# Side-chain replacements in a nanobody against a RelE/ParE family toxin

The starting design is a 121-residue nanobody, modelled against the mostly helical face of a type II toxin-antitoxin system RelE/ParE family toxin from Alphaproteobacteria. All structures and binding effects described here are computed, not measured.

Target: MTKRYRTTREAENDIIRLYLEGYERFGPNQADVYAAGLIAAIEMLAEHPTMVRERRELKPPVRIHRYGSHVIVYMIEDQGIAILRVRYGRENWSGDPLGRRNT

Starting design: QVQLVESGGGLVQAGGSLRLSCAASGFTSRIFLMHWYRQAPGKEREWVAAIFVIFDRTHYADSVKGRFTISRDNAKNTVYLQMNSLKPEDTAVYYCNVVAASGRGEGYTYWGQGTQVTVSA

Here is the predicted structure of the unmutated complex.
């Protein structure tokens, strides 16, 4: 059974933003390595979707995987996983995992 | 074996156009991001344009915005830089750069050898 992932438009924007911010702050080498590693982590989650438990205490219930300074917010779908957001780990993402209050 | 081959550079008059190509081969990892950089004599290498291959999203440096267009051909694993309205200050060696993700959660970057673009007044 092969699983795939999709990114929401919000998640794509999150990843692009973190790359551009990393480029500005730390230069291209660190930004490149970090973003490539983030994509690899997403692919690993797609291969093993249930390795991270669903956080039913969150609203909505989602799965949260830490990568570096960020957290990957995802859920399982019929044909793979959906990457919903990539949040900065020091934000109050537990109260608002999808960032809807600030969008 | 990973290879990046740039082509399409040359001599052109100001106001002219060139199209650069970067053909990528030998990658076993997922290509995440492809860049164009340039370096003029005596200056530091500067970023020009990027395409986030997995999202098909593009970004440009302010100095080239509206004049340059990055695009790709997925079937050929090739990225292009269409350079219009060229100026003498665009004279530089142009480099292709590829960022790939490994299956082990690591990122790797690769550089081409560069192609010379010379814009005469």
């Amino acid at each position: 059974m092969t699983k795939r992932y999709r990114t929401t438009r919000e998640a794509e924007n999150d990843i692009i933003r973190l790359y551009l911010e990393g480029y500005e702050r730390f230069g291209p080498n660190q930004a490149d390595v970090y973003a490539a590693g983030l994509i690899a982590a997403i692919e690993m989650l797609a291969e093993h979707p249930t390795m991270v438990r669903e956080r039913r205490e969150l609203k909505p219930p989602v799965r949260i995987h830490r990568y570096g300074s960020h957290v990957i917010v995802y859920m399982i779908e019929d044909q793979g996983i959906a990457i919903l957001r990539v949040r900065y780990g020091r934000e109050n993402w537990s109260g608002d995992p999808l960032g809807r209050r600030n969008t | 074996q990973v290879q990046l081959v740039e082509s399409g550079g040359g001599l052109v008059q100001a106001g002219g156009s060139l199209r650069l190509s970067c053909a990528a081969s030998g990658f076993t990892s997922r290509i995440f991001l492809m860049h164009w950089y340039r370096q003029a004599p005596g200056k530091e290498r500067e970023w020009v344009a990027a395409i986030f291959v997995i999202f098909d999203r593009t970004h440009y440096a302010d100095s080239v915005k509206g004049r340059f267009t990055i695009s790709r051909d997925n079937a050929k694993n090739t990225v292009y830089l269409q350079m219009n309205s060229l100026k003498p200050e665009d004279t530089a060696v142009y480099y292709c750069n590829v960022v790939a993700a490994s299956g082990r959660g690591e990122g790797y970057t690769y550089w081409g050898q560069g192609t010379q673009v010379t814009v005469s007044a």

Numbering is sequential along each chain rather than by an antibody scheme. The binder's CDR2 lies along one target helix, with Phe52 on Ile16 and Tyr19, Phe55 on Glu12 and Ile15, and Arg57 forming a salt bridge to Glu12. CDR1 touches target Tyr19 and Ile39 and pairs Arg30 with target Glu43. CDR3 rests on target Asp32 and Ala36, and framework Trp47 on target Tyr23.

## R57L and A100L

R57L with A100L likely disfavors complex formation. In CDR2, leucine still meets target Ile16 but cannot reproduce arginine's salt bridge to Glu12 or hydrogen bond to Asn13, a plausible cost. CDR3 position 100 only grazes target Ala36 with either side chain.

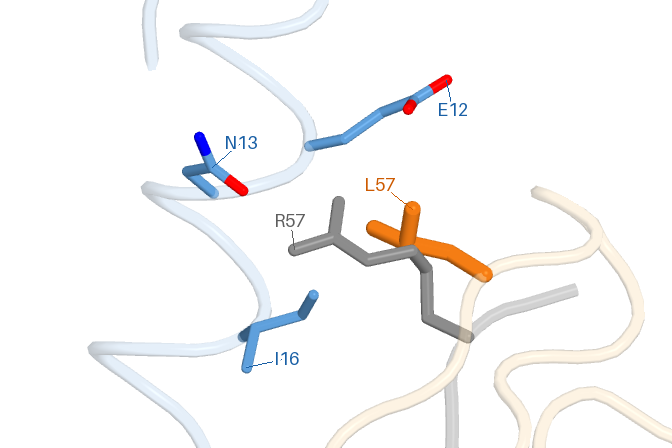
R57L beside target Glu12, Asn13 and Ile16, with the old side chain gray, the new one orange and target residues blue. Here and below, any dashes link polar atoms that lie close in one sampled model; the text counts only contacts that most of the models share.

## H35S, I54M and T109V

For H35S, I54M and T109V together, the predicted effect on binding is favorable. Ser35 in CDR1 gives up histidine's hydrogen bond to target Tyr19, and framework Tyr37 forms one instead, perhaps because serine leaves room. The longer Met54 in CDR2 reaches target Tyr5, whereas isoleucine lay on Ile39. Nonpolar Val109 in CDR3 adds target Val33 to its Asp32 contact. Credit cannot be divided, and all three are carried forward.

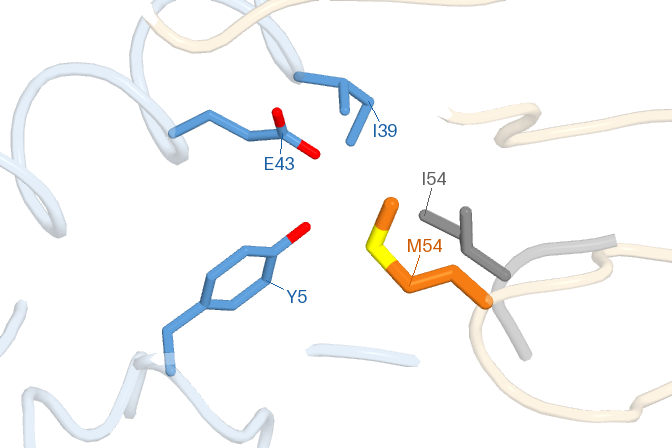
I54M with target Tyr5, Ile39 and Glu43.

## F52I and V99Y

Were the binder to take on F52I and V99Y, a large loss of binding would be expected. Phe52 normally covers target Ile16 and Tyr19, and Val99 in CDR3 sits against target Asp32 and Ala36. The variant cannot be placed reliably, so a lost ring at 52 and crowding at 99 are only conjectures.

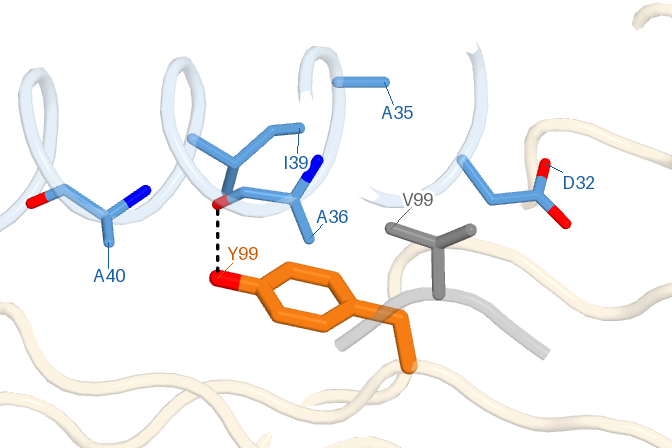
V99Y near target Asp32, Ala35, Ala36, Ile39 and Ala40.

## F55Y, R57K and G103T

Carrying F55Y, R57K and G103T, the binder is predicted to bind far worse than the running best. Tyr55 loses phenylalanine's contact with target Thr7. Lys57 retains the charge but neither the salt bridge to target Glu12 nor the hydrogen bond to Asn13, suggesting that arginine's geometry matters. CDR3 position 103 remains peripheral.

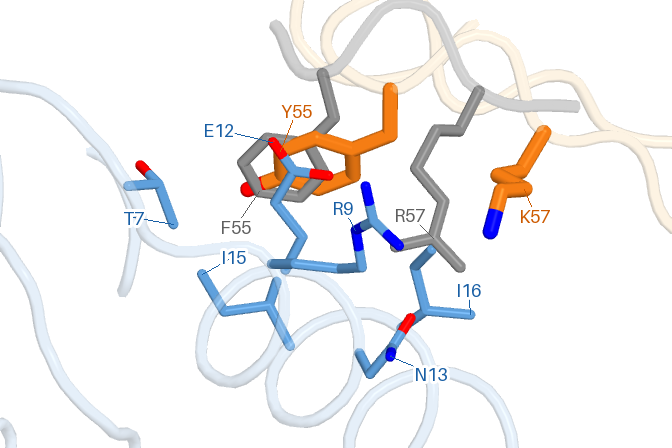
F55Y and R57K among target Thr7, Arg9, Glu12, Asn13, Ile15 and Ile16.

## H59W, A101M and V109Y

With H59W, A101M and V109Y, the binder likely ranks far below the running best. Each enlarges a contacting side chain: His59 in CDR2 on target Ile16, Ala101 in CDR3 on Ile39 and Ala40, and Val109 on Asp32 and Val33. No dependable complex emerges to show which, if any, is too bulky.

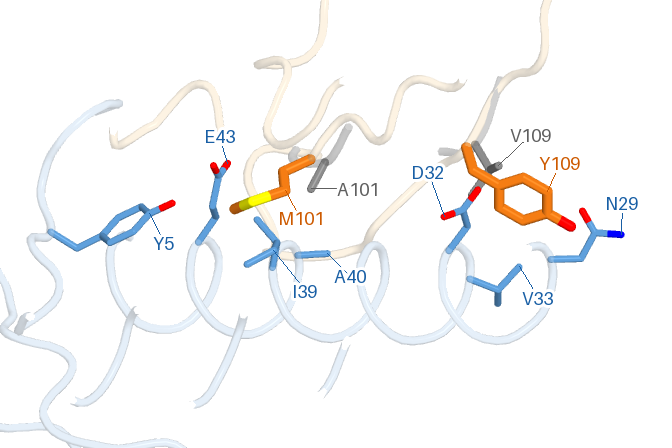
A101M and V109Y laid onto the earlier pose, near target Asp32, Val33, Ile39 and Ala40.

## R30H, F55R and S102L

The combination of R30H, F55R and S102L likely disfavors complex formation. His30 loses the salt bridge to target Glu43, and Leu102 in CDR3 finds no lasting partner. The binder shifts, and Arg55 lies beside the like-charged target Arg6, away from the Ile15 and Ile16 that phenylalanine covered. Both electrostatic changes look unhelpful.

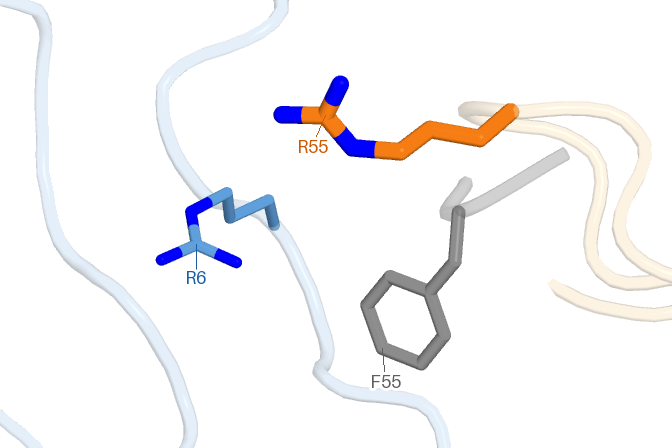
F55R beside target Arg6, with the old binder laid onto the new pose.

## S35H, A101G and V109T

For S35H, A101G and V109T, the computed verdict is unfavorable. His35 hydrogen-bonds to target Tyr19 and Asp32, but binder Tyr37 loses its own bond to Tyr19 and its packing on Tyr23 and Pro28. Gly101 gives up target Ile39 and Ala40, and Thr109 gives up Val33. The new polar bonds apparently do not repay these losses.

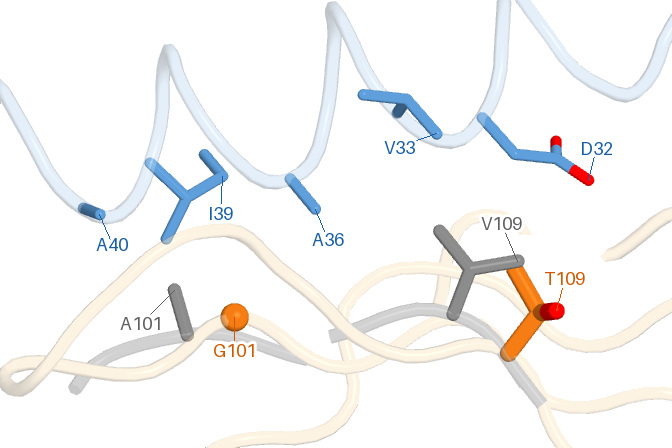
A101G and V109T with target Asp32, Val33, Ala36, Ile39 and Ala40.

## L33I and V109Y

Were the binder to take on L33I and V109Y, binding would be expected to improve. Ile33 in CDR1 keeps leucine's contact with target Tyr19, while the broad Tyr109 ring extends beyond target Asp32 and Val33 to Asn29. That added coverage may explain the gain, although binder Ala101 slips off target Ile39 and Ala40. Both replacements join the running best.

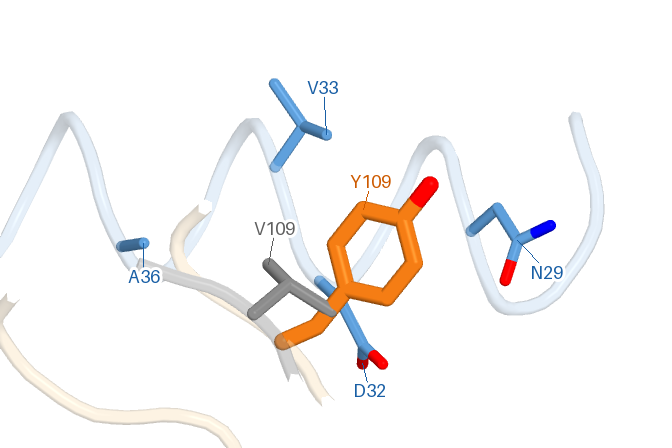
V109Y against target Asn29, Asp32, Val33 and Ala36.

## F55Y, G107A and Y109V

Carrying F55Y, G107A and Y109V, the binder is modelled as binding far worse than the running best. Ala107 in CDR3 gains target Ala36, but Tyr55 leaves Ile15 and Val109 falls short of Asn29. Framework Trp111 also loses its hydrogen bond to target Asn29.

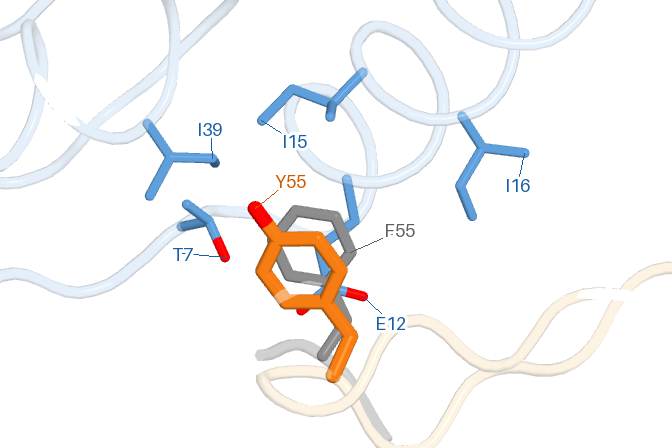
F55Y with target Thr7, Glu12, Ile15, Ile16 and Ile39.

## F32V, F55Y and Y109V

With F32V, F55Y and Y109V, the binder likely ranks far below the running best. The smaller Val32 in CDR1 keeps target Ile39 but not Glu43, and Val109 retains only target Asp32. Tyr55 has the same neighbours as phenylalanine, so the visible losses lie at the shortened side chains.

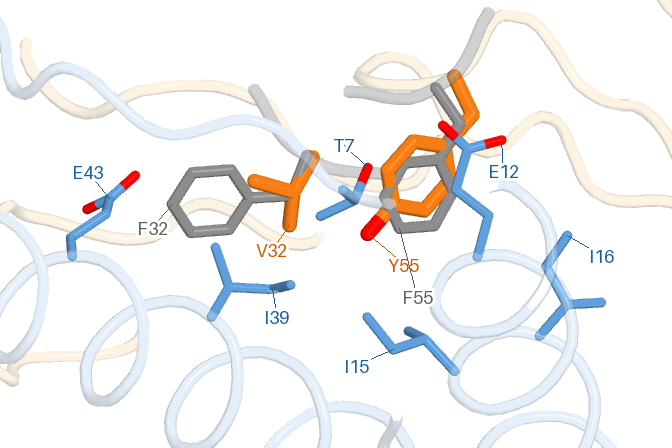
F55Y and F32V with target Thr7, Glu12, Ile15, Ile16, Ile39 and Glu43.

## F52N, F55V and Y109Q

Together, F52N, F55V and Y109Q likely disfavor complex formation strongly. They remove the rings covering target Ile16 and Tyr19, Ile15, and Val33, respectively. Smaller or polar substitutes would presumably bury these surfaces poorly, but no reliable placement is available to confirm it.

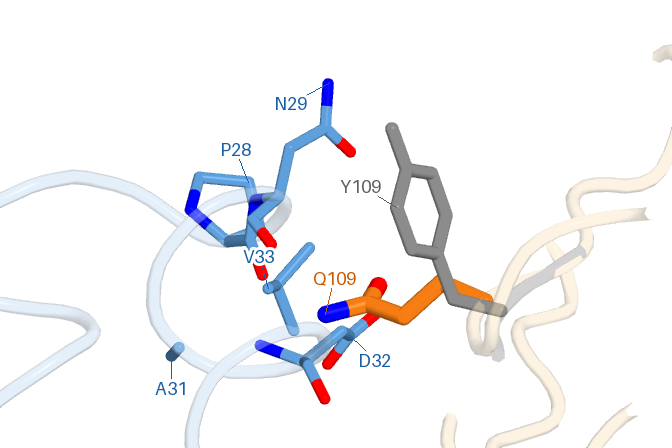
Y109Q laid onto the earlier pose, near target Pro28, Asn29, Asp32 and Val33.

## S35L, R57P and Y109K

For S35L, R57P and Y109K, the predicted effect is strongly unfavorable, and the binder's position is unresolved. Proline cannot supply arginine's bonds to target Glu12 and Asn13 and may distort CDR2. Leu35 adds bulk near target Tyr19, while lysine replaces the ring lying on target Asp32 and Val33. Any of these could contribute.

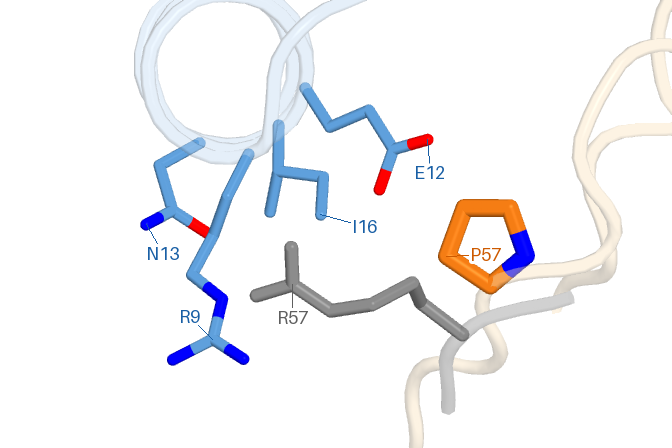
R57P with target Arg9, Glu12, Asn13 and Ile16.

## F32V and Y109V

Were the binder to take on F32V and Y109V, a loss of binding would be expected. Val109 misses target Asn29, Val32 misses target Glu43, and binder Arg30 loses its salt bridge. The decline is milder than when F55Y accompanies this pair, implying that Tyr55 is costly in that setting.

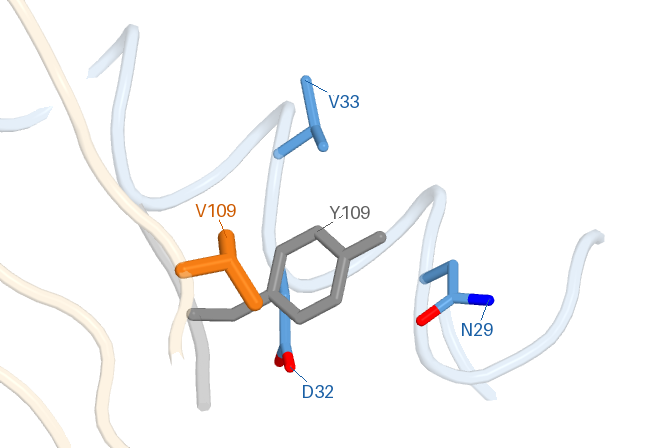
Y109V with target Asn29, Asp32 and Val33.

## I33S, E106T and Y109T

Carrying I33S, E106T and Y109T, the binder is predicted to bind far worse than the running best. Ser33 withdraws from target Tyr19, and Thr109 gains a hydrogen bond to target Asp32 at the expense of Asn29 and Val33. CDR3 position 106 stays out of contact, so lost packing is the likelier cause.

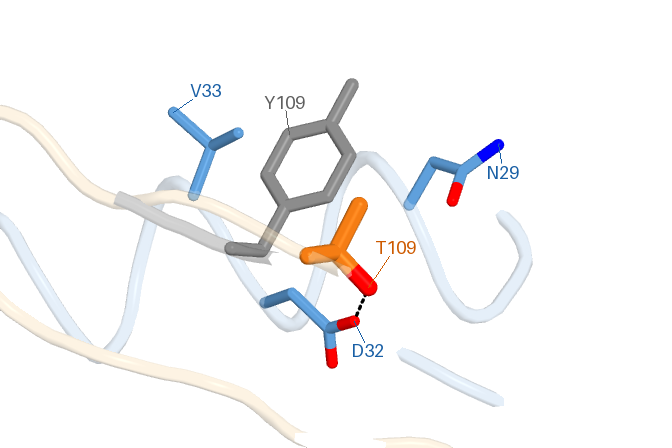
Y109T with target Asn29, Asp32 and Val33.

## F32A, F52Y and H59Y

With F32A, F52Y and H59Y, the binder likely ranks far below the running best. Ala32 keeps target Ile39 but loses Glu43. Tyr52 adds target Ile15, and Tyr59 preserves histidine's contacts with Ile16 and Leu20. Such modest changes do not explain so large a decline.

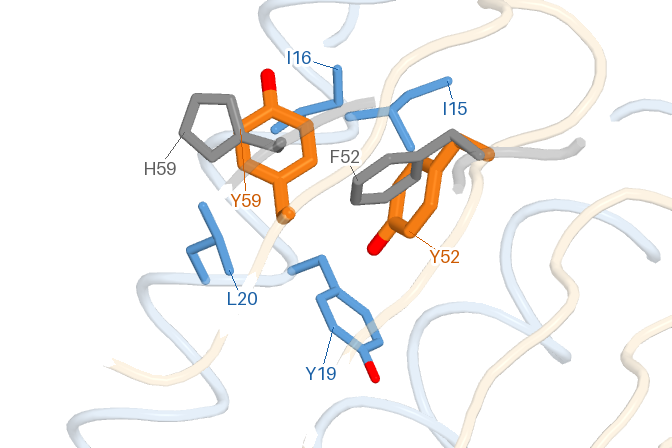
F52Y and H59Y against target Ile15, Ile16, Tyr19 and Leu20.

## R30S, F32K and H59W

The set R30S, F32K and H59W likely disfavors complex formation strongly. The salt bridge to target Glu43 passes from position 30, where serine makes no lasting contact, to Lys32. This puts a charge beside nonpolar target Ile39, possibly a poor trade. Trp59 meets target Ile16 and Leu20, as histidine does.

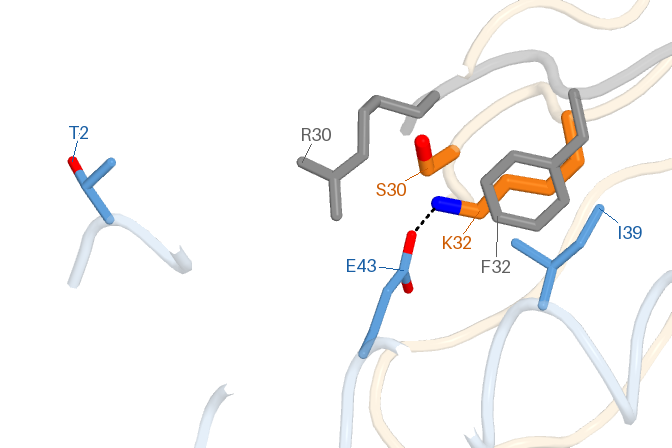
F32K and R30S near target Thr2, Ile39 and Glu43.

## F55Y and Y109V

For F55Y with Y109V, the computed effect is strongly unfavorable. Tyr55 adds target Ile16, but binder Met54 loses target Ile39. Val109 again misses target Asn29, and binder Trp111 parts from Pro28 and Asn29, hinting that Tyr109 helps seat this edge of the interface.

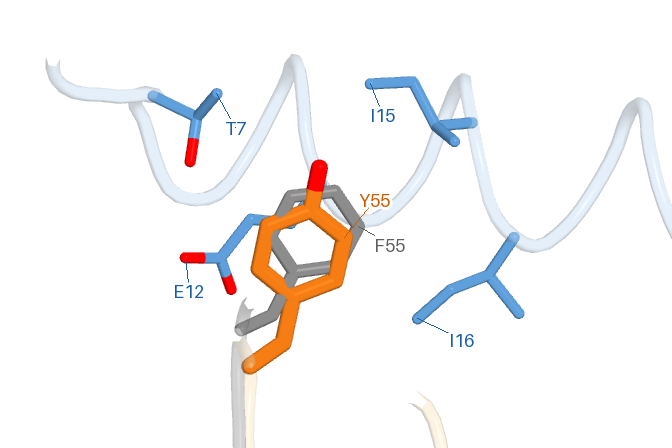
F55Y with target Thr7, Glu12, Ile15 and Ile16.

## F32V, F55Y and A101L

Were the binder to take on F32V, F55Y and A101L, binding would be expected to improve. Leu101 spans target Ala36, Ile39 and Ala40, where alanine had no lasting contact. Val32 loses target Glu43, Tyr55 loses Thr7, and binder Ile33 moves from target Tyr19 to Ile39. F32V and F55Y fare badly alongside Y109V, so the new leucine packing and retained Tyr109 plausibly make the difference, though neither is isolated. All three replacements are kept.

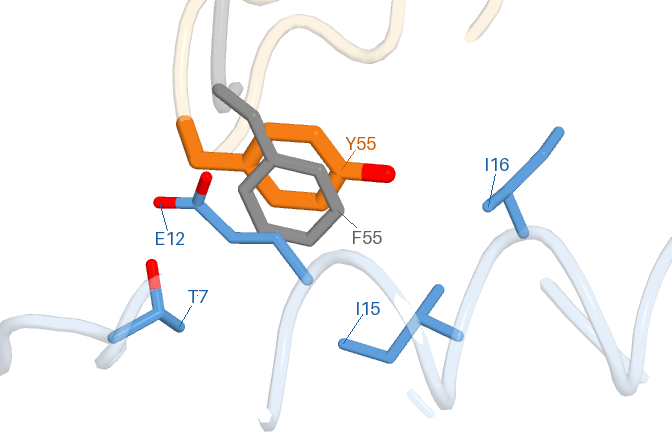
F55Y beside target Thr7, Glu12, Ile15 and Ile16.

## The resulting design

This last variant is the best overall, with a confidently modelled interface and predicted binding far better than the start. It carries F32V, L33I, H35S, I54M, F55Y, A101L and T109Y.

Final design: QVQLVESGGGLVQAGGSLRLSCAASGFTSRIVIMSWYRQAPGKEREWVAAIFVMYDRTHYADSVKGRFTISRDNAKNTVYLQMNSLKPEDTAVYYCNVVALSGRGEGYYYWGQGTQVTVSA

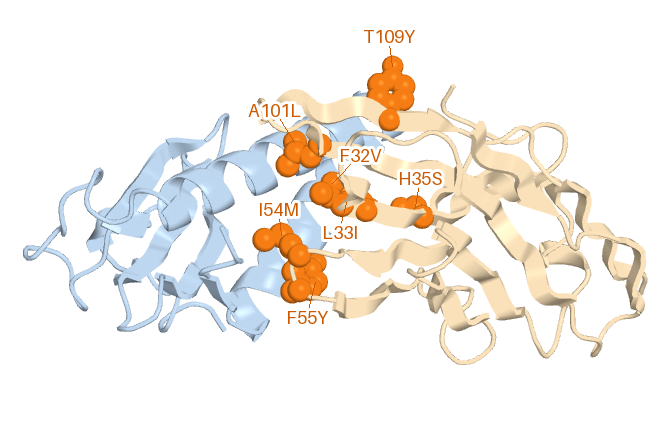
The final complex, with the target pale blue, the binder pale orange and side chains that differ from the start as orange spheres.

## What the target asks of a binder

The predictions favor nonpolar coverage of target Ile15, Ile16, Tyr19 and Ile39, supplied by Phe52, Met54 and aliphatic side chains at binder positions 32, 33 and 101. They favor a ring at 55, with phenylalanine or tyrosine depending on context, and Tyr109 across target Asn29, Asp32 and Val33. A small residue at 35 appears to let binder Tyr37 bond to target Tyr19, while Arg57 and Arg30 pair with target Glu12 and Glu43.

They weigh against replacing those arginines, Phe52 or Tyr109, enlarging positions 59 or 99, and placing charged or small polar side chains on the nonpolar patches. Since every variant combines replacements, these preferences are inferences about groups of changes.